# A nanobody against a bacterial phosphohistidine phosphatase

The starting design was a nanobody (VHH) that could not be placed with confidence anywhere on its target, a bacterial phosphohistidine phosphatase. All structures here, and all judgments of whether a change helped, hurt or preserved binding, were computed rather than measured.

Target sequence: MRHAKSAYPEGVADHDRPLAPRGQREAGLAGDWLRGQLPTIDLVLCSTATRTRETLARTGIDAPVRYVDRLYDSTPGIVIDEINGVGDEVRTLLVVGHEPTTSALALALADPETTNSDAAERISMKFPTSAMAMLRLNGSWADLELGSAQLVDFHVPR

Starting nanobody: EVQLVESGGGVVQPGRSLRLSCAASGFSISNHIMHWVRQAPGKGLEWIGNIFWKGITVYNPSLKSLVTISRDDSTNTLYLQMNSLRAEDTAIYYCARRGYDPSSPNDDDDSFYWGKGTLVTVSS

Folding the sequences together gives this model.
Amino acid sequence: MRHAKSAYPEGVADHDRPLAPRGQREAGLAGDWLRGQLPTIDLVLCSTATRTRETLARTGIDAPVRYVDRLYDSTPGIVIDEINGVGDEVRTLLVVGHEPTTSALALALADPETTNSDAAERISMKFPTSAMAMLRLNGSWADLELGSAQLVDFHVPR
Amino acid sequence: EVQLVESGGGVVQPGRSLRLSCAASGFSISNHIMHWVRQAPGKGLEWIGNIFWKGITVYNPSLKSLVTISRDDSTNTLYLQMNSLRAEDTAIYYCARRGYDPSSPNDDDDSFYWGKGTLVTVSS
């Protein structure tokens, strides 16, 4: 999931930028959509940035959260390394992060043979704030690598 | 400075093949999602496909059988191979990289870094 629309108040460092009112509303819509999905979220990996923390709070998701500094100004490789450390008791993981890493990761993990090509096209063109890519893994979190997941869906809460 | 320069366009007969090149400078294409996009005369942009980290490719399903995207990381060059060209493939062809600039606000960065385009005309 990419963080929701943020504000640009004067004198605030990028890491500390809060959500804009639109972002607060759309993060709530994202939470509503996720609650309609099965299975429920078992763990969240969230960037330490204020906008990702506020996004997660506005979703209303009731799950354990790990705040991970490395998800701020991250790369697909760094995010995969963090996911590789997730325990097998977790069935469904949410990652809340930033562009361009969210789109790059979703496309990098996607197996071109099984991927939803409409979702891949949409992600390739734009990954809006509050949008979510849904992927299905065939193996353990420790075995997650390039092309090892199925890109199932891409949702933009509006 | 990020720059993208397309080449290899021109007039080609229907049924022929053509390979377009995109020379990139100011960044490494291996670290970014690179796209091919085209615009037919009087029409909107049509996404052809992309290539990203570790050489994974995604194509527009309607074009998948006709195109191949590749790159050469040593020359920092993106390629589009097009086969069995038709009159409707007449367009300006662009390579693009998704924009992200850490020195600017990034929430609304819908931008791409675009090349200047190269014209392909499919005509007998």

Residues are numbered sequentially along each chain, without an antibody numbering scheme. Every substitution was made in the binder, whose three binding loops are CDR1, CDR2 and CDR3, and each step began from the best design so far.

## CDR3 and the edge of CDR1

Step 1 combined Arg98Phe and Asp108Trp in CDR3, where the uncertain starting pose left the old contacts unknown. The pair was predicted to weaken binding and was dropped. The variant had no reliable placement either, so contacts could not explain the cost of trading these charges for aromatic rings.

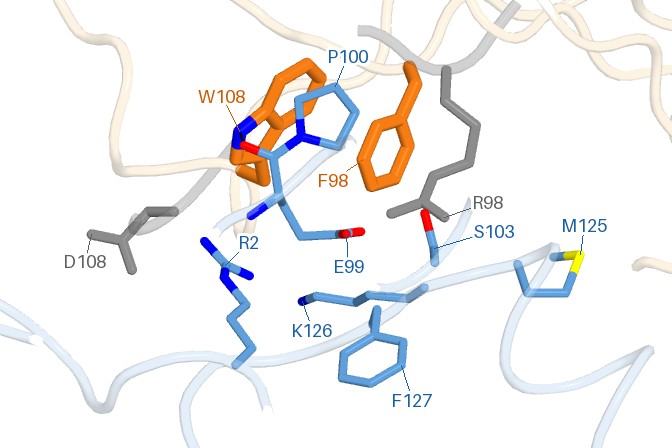
Arg98Phe and Asp108Trp are shown with target Glu99, Met125 and Lys126, with old side chains gray, new ones orange and target residues blue. These views use one predicted model apiece and draw its polar contacts as dashes; some don't hold up in repeat predictions, and the text doesn't count them.

Step 2 paired Ser28Thr in CDR1 with Pro102Asp in CDR3, again with no known contacts for the old residues. These substitutions favored binding in the prediction, and both were carried forward. The binder now had a defined pose. Its Asp102 formed a salt bridge with target Arg2, lay against and hydrogen bonded to target His3, and made backbone hydrogen bonds with target Tyr8 and Arg17. Binder Thr28 made no lasting contact. A carboxylate suits such basic loops, so Asp102 was the likelier contributor, although the two changes were not separated.

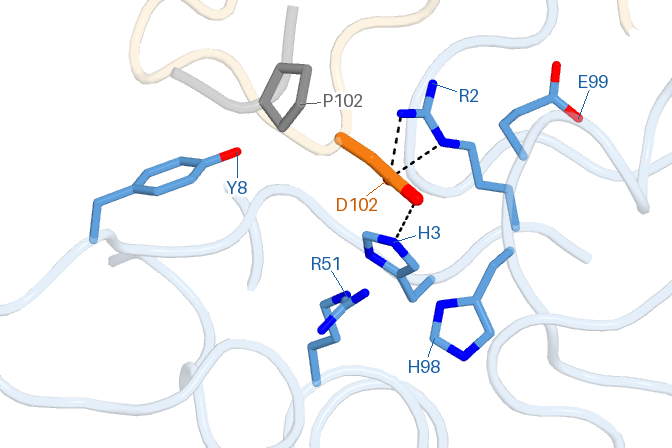
Pro102Asp is shown on superimposed binders, with target Arg2, His3, Tyr8, Arg51 and His98.

Step 3 made Asn106Trp, at a CDR3 residue that had a backbone hydrogen bond to target Lys5. Against the best design so far, it likely lost on predicted binding. The variant could no longer be placed reliably. Even a backbone contact can depend on the side chain, and the bulky indole may have disturbed a loop shape that asparagine allowed.

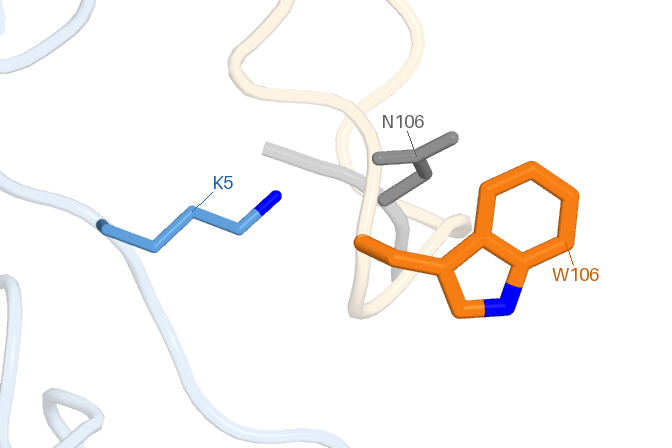
Asn106Trp is shown with target Lys5.

Step 4 made Asp102Val, replacing the side chain that engaged target Arg2 and His3. For modelled binding, this was highly detrimental, and no dependable pose remained. Valine is close to aspartate in size but offers neither charge nor side-chain hydrogen bonds. As a single substitution, it supported the inference that the carboxylate anchored CDR3.

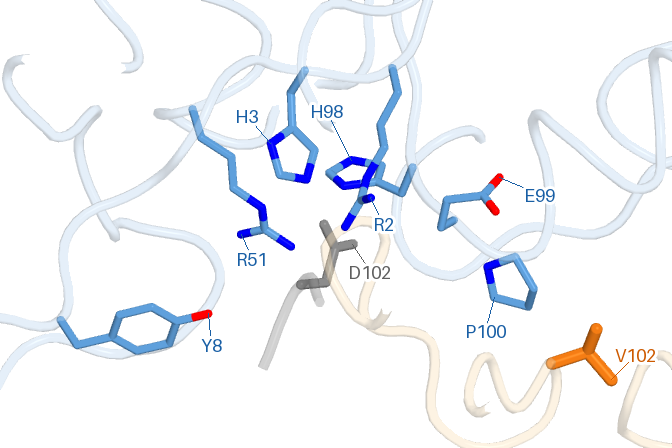
Asp102Val is shown on superimposed binders, with target Arg2, His3, Arg51 and His98.

Step 5 combined Arg98Asn and Pro105Leu. In the best design so far, binder Arg98 formed a salt bridge with target Glu99, hydrogen bonded to target Ser103 and the backbone of Ile123 and Ser124, and rested on target Met125. Binder Pro105 lay against target Tyr8. The pair was predicted to leave a much poorer binder, whose position was unresolved. Asparagine is short and neutral and probably could not span arginine's partners, though losing the rigid proline may also have mattered.

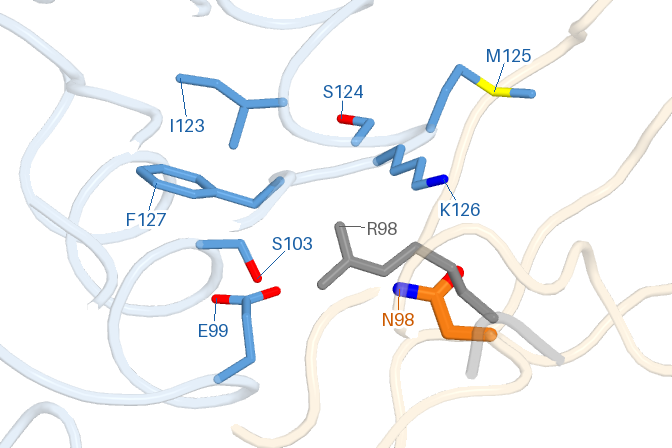
Arg98Asn is shown on superimposed binders, with target Glu99, Ser103, Ile123, Ser124 and Met125.

## The loops facing the target's helices

Step 6 joined Phe52Trp with Arg98Gln. Binder Phe52, in CDR2, covered target Ala104, Leu107 and Ala108, while binder Arg98 held the polar network around target Glu99. Computed affinity fell sharply, and no trustworthy pose emerged. Glutamine reaches farther than asparagine but still lacks the positive charge, and tryptophan may have crowded the helix. Either could account for the loss.

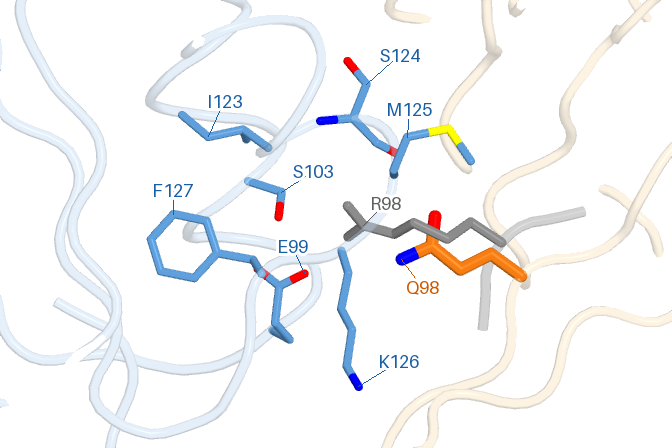
Arg98Gln is shown with target Glu99, Ser103, Ile123, Ser124 and Met125.

Step 7 made Phe52Leu and Trp53Ile. Beside Phe52 and its helical patch, binder Trp53 lay across target Pro76, Gly77, Ala108 and Leu146. The pair greatly weakened predicted binding and left the placement uncertain. Both replacements were still hydrophobic, which suggested that this surface also needed the breadth of an aromatic ring at one or both positions.

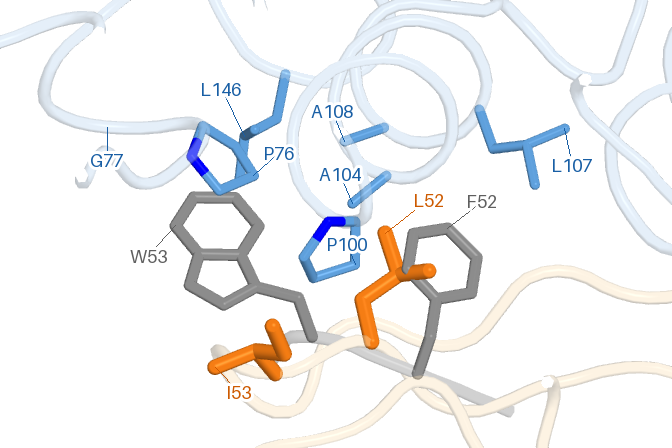
Phe52Leu and Trp53Ile are shown with target Pro76, Gly77, Ala104, Leu107, Ala108 and Leu146.

Step 8 combined Ile33Thr in CDR1 with Phe112Trp in CDR3. The isoleucine only grazed target Ser103 and Ser124, and the phenylalanine rested on target Met125. Together the substitutions disfavored binding in the model. Binder Thr33 had no persistent contact, and Trp112 merely brushed target Met125. Binder Arg98 lost its hydrogen bonds to the target backbone, although Asp102 gained a salt bridge with target Arg17. Looser packing near the binder's arginine was a plausible cause, attributable to neither substitution alone.

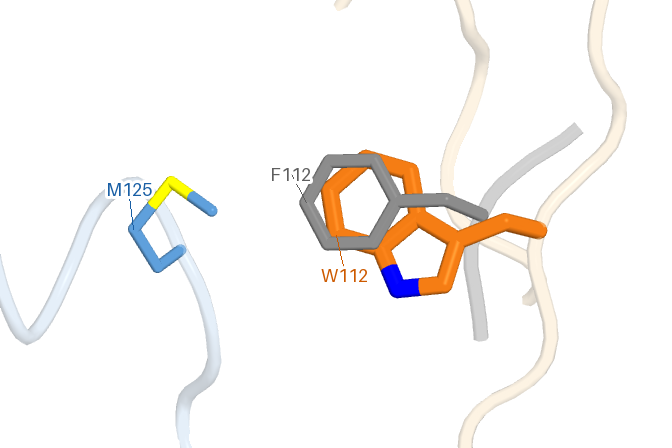
Phe112Trp is shown with target Met125.

Step 9 made Val58Ala, at a CDR2 residue that touched target Leu107. Against the best design so far, it likely lost on computed binding. Alanine did not maintain the contact. Binder Trp47 also came away from target Glu121 and Ser124, and binder Asn50 lost its hydrogen bond to that serine. New contacts from binder His32, Trp53 and Asp102 to target Pro100, Ile80 and Arg17, respectively, did not compensate. Valine's branched side chain seemed to help seat this edge of the interface.

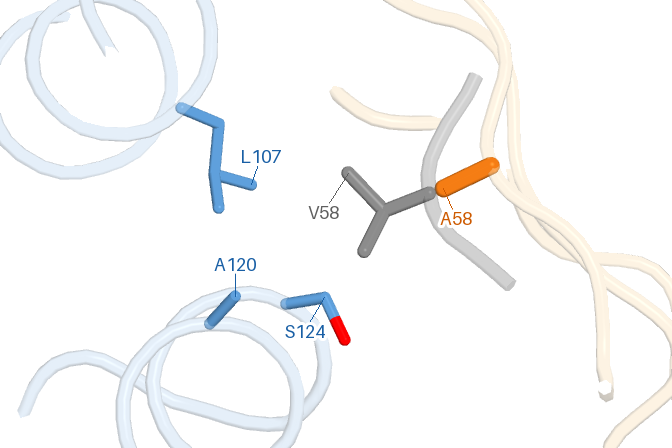
Val58Ala is shown with target Leu107, Ala120 and Ser124.

Step 10 paired Phe52Leu with Pro105Glu, changing the residues that met the target's Ala104 helix and Tyr8. As far as predicted binding went, the pair was roughly neutral, and it was not kept. Binder Leu52 reached only target Ala104, and Glu105 had no stable partner. Binder Ile33 settled against target Ser103 and Ala104. Binder Asp102 lost its salt bridge with target Arg2 and exchanged its backbone bond to target Tyr8 for a side-chain one, while binder Arg98 lost its bond to target Ser124. Leucine thus appeared tolerable at position 52, pointing to Trp53Ile, or the combination, as the problem in step 7.

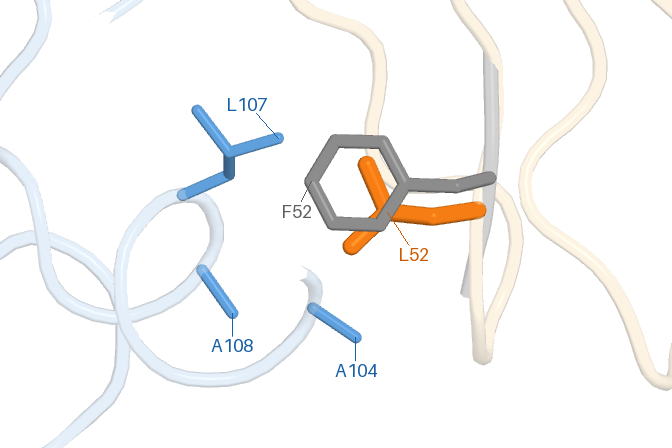
Phe52Leu is shown with target Ala104, Leu107 and Ala108.

Step 11 made Trp53Tyr and Tyr100Val. The tryptophan had covered target Pro76, Gly77, Ala108 and Leu146, and the CDR3 tyrosine lay on target Glu99 and Pro100. The pair was predicted to give a better binder and became the best design so far. Binder Tyr53 still touched target Pro76 and Leu146 and added a hydrogen bond to the backbone of Gly77. Binder Val100 contacted target Glu99, while Phe52 drew away from target Leu107 and Ala108. An aromatic ring with a hydroxyl may have suited the exposed backbone, but the gain belonged to the pair.

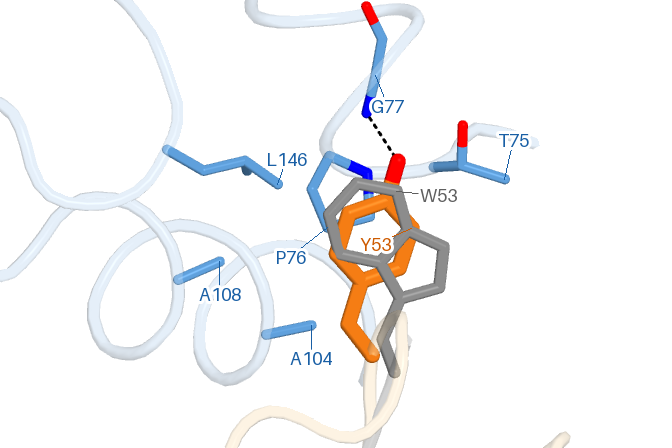
Trp53Tyr is shown with target Pro76, Gly77, Ala108 and Leu146.

## CDR1 and its CDR3 neighbors

Step 12 made Ile33Phe, where isoleucine had only skimmed target Ser103 and Ser124. Predicted affinity rose markedly, and the substitution was carried forward. Binder Phe33 pressed against target Ser103, Ala104 and Leu107, although binder Asn106 lost its backbone hydrogen bond to target Lys5. The larger, flat side chain probably filled space over the helix that isoleucine had left open.

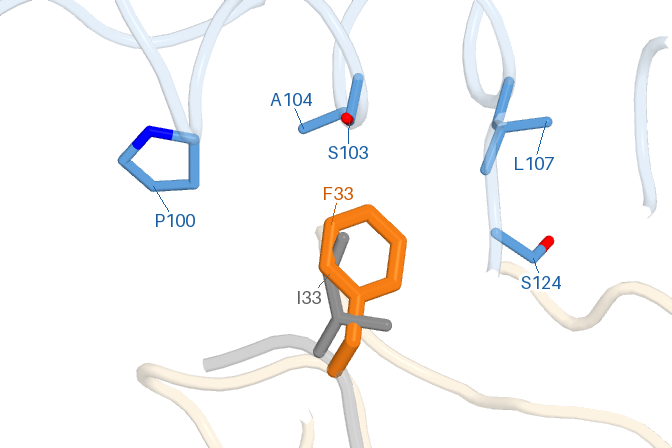
Ile33Phe is shown with target Pro100, Ser103, Ala104, Leu107 and Ser124.

Step 13 combined Phe33Ser, at that same helical contact, with Ser104Met, at a CDR3 residue whose backbone hydrogen bonded to target Tyr8. The pair strongly weakened modelled binding. Binder Met104 kept the backbone bond, but Ser33 made no consistent contact. Binder His35 and Arg98 lost their bonds to the backbone of target Ser124, and binder Asp102 lost a salt bridge it had been making with target Arg51. Binder Tyr53 and Arg98 gained packing against target Ala108 and Lys126, respectively. Removal of the ring was the likelier cause, though methionine was not tested alone.

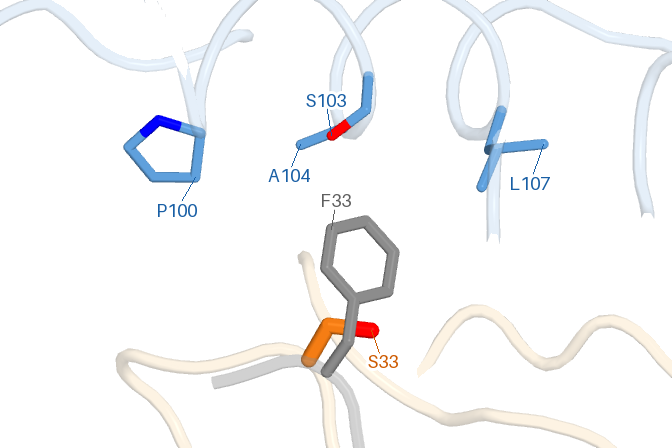
Phe33Ser is shown with target Pro100, Ser103, Ala104 and Leu107.

Step 14 made Phe33Asp and Arg98Ser, replacing the ring on the target helix and the partner of target Glu99. These substitutions heavily disfavored binding in the prediction, and the binder had no clear placement. A carboxylate would be poorly suited to a largely nonpolar patch, and serine lacks arginine's reach and charge, so both may have contributed.

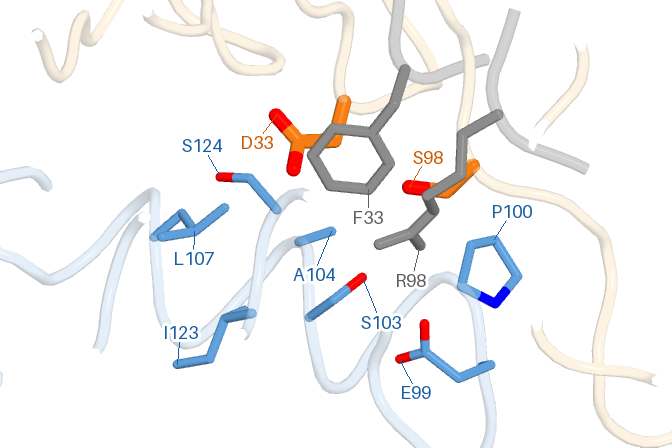
Phe33Asp and Arg98Ser are shown with target Glu99, Ser103, Ala104, Leu107 and Ser124.

Step 15 made His35Leu in CDR1, where histidine leaned on target Ser124 and hydrogen bonded to its backbone. Against the best design so far, it was expected to lose on binding. Leucine made only glancing contact with target Ser124 and Met125, and binder Arg98 also lost its bond to the Ser124 backbone. This part of the target apparently preferred a polar partner.

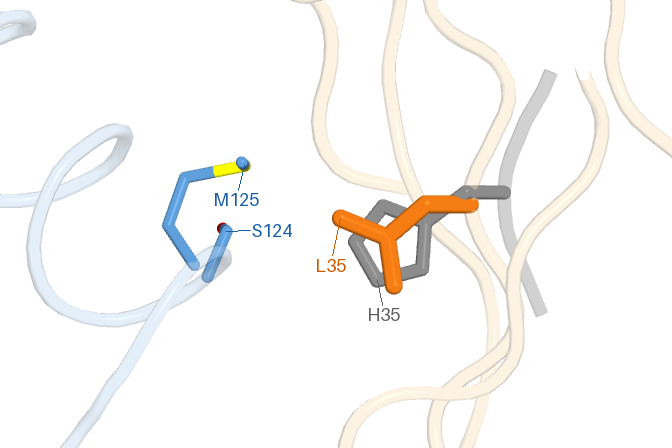
His35Leu is shown with target Ser124 and Met125.

Step 16 combined Phe33Ile and Arg98Thr, again changing the residues that met the target's Ala104 helix and Glu99. For computed binding the pair was highly detrimental, and no reliable pose was found. Returning to isoleucine presumably gave up the gain of step 12. However, the step 11 design had a defined pose and differed from this variant only at position 98, which tied the loss of placement to Arg98Thr.

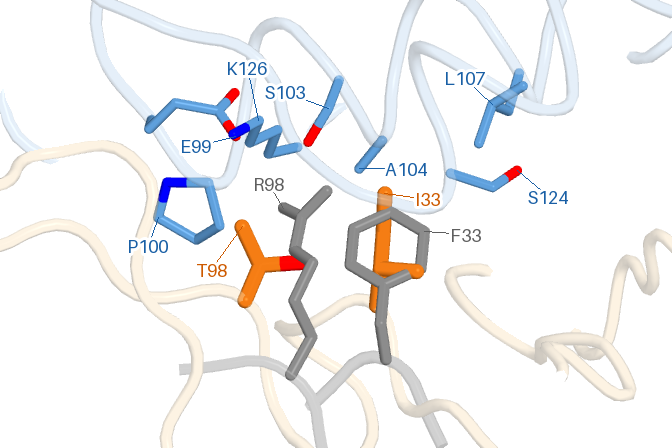
Phe33Ile and Arg98Thr are shown with target Glu99, Ser103, Ala104, Leu107 and Ser124.

## The whole interface

The best design overall came from step 12 and carried Ser28Thr, Ile33Phe, Trp53Tyr, Tyr100Val and Pro102Asp. It was predicted to bind far better than the start, with a confidently modelled interface.

Final nanobody: EVQLVESGGGVVQPGRSLRLSCAASGFTISNHFMHWVRQAPGKGLEWIGNIFYKGITVYNPSLKSLVTISRDDSTNTLYLQMNSLRAEDTAIYYCARRGVDDSSPNDDDDSFYWGKGTLVTVSS

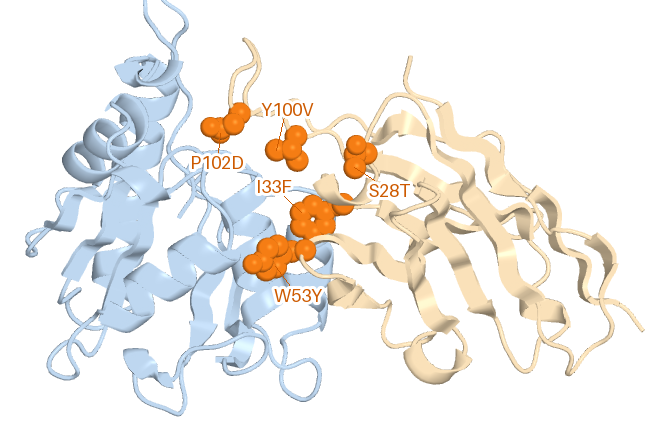
The final complex is shown with the target pale blue, the binder pale orange and the side chains that differ from the start as orange spheres.

The predictions favored a binder with oppositely charged anchors in CDR3. Aspartate at 102 formed salt bridges with target Arg2 and Arg51 and hydrogen bonds with target His3 and His98. Arginine at 98 linked target Glu99 and Ser103 to the backbone of Ile123 and Ser124. Every variant lacking that arginine fared worse, although each of those steps included a second substitution.

Over the target's helices, the predictions favored phenylalanine at binder position 33, valine over alanine at 58, and a hydrogen-bonding histidine at 35. They also favored an aromatic residue at 53, with tyrosine doing best when accompanied by valine at 100. Positions 52 and 105 appeared more forgiving.

The changes to avoid were neutralizing either anchor, putting small or charged residues against the nonpolar helical patch, and removing a hydrogen bond to the target backbone. Bulk alone was no remedy, since every variant that introduced a tryptophan was predicted to bind less well. A larger side chain helped most clearly at position 33, where the original had scarcely reached the target.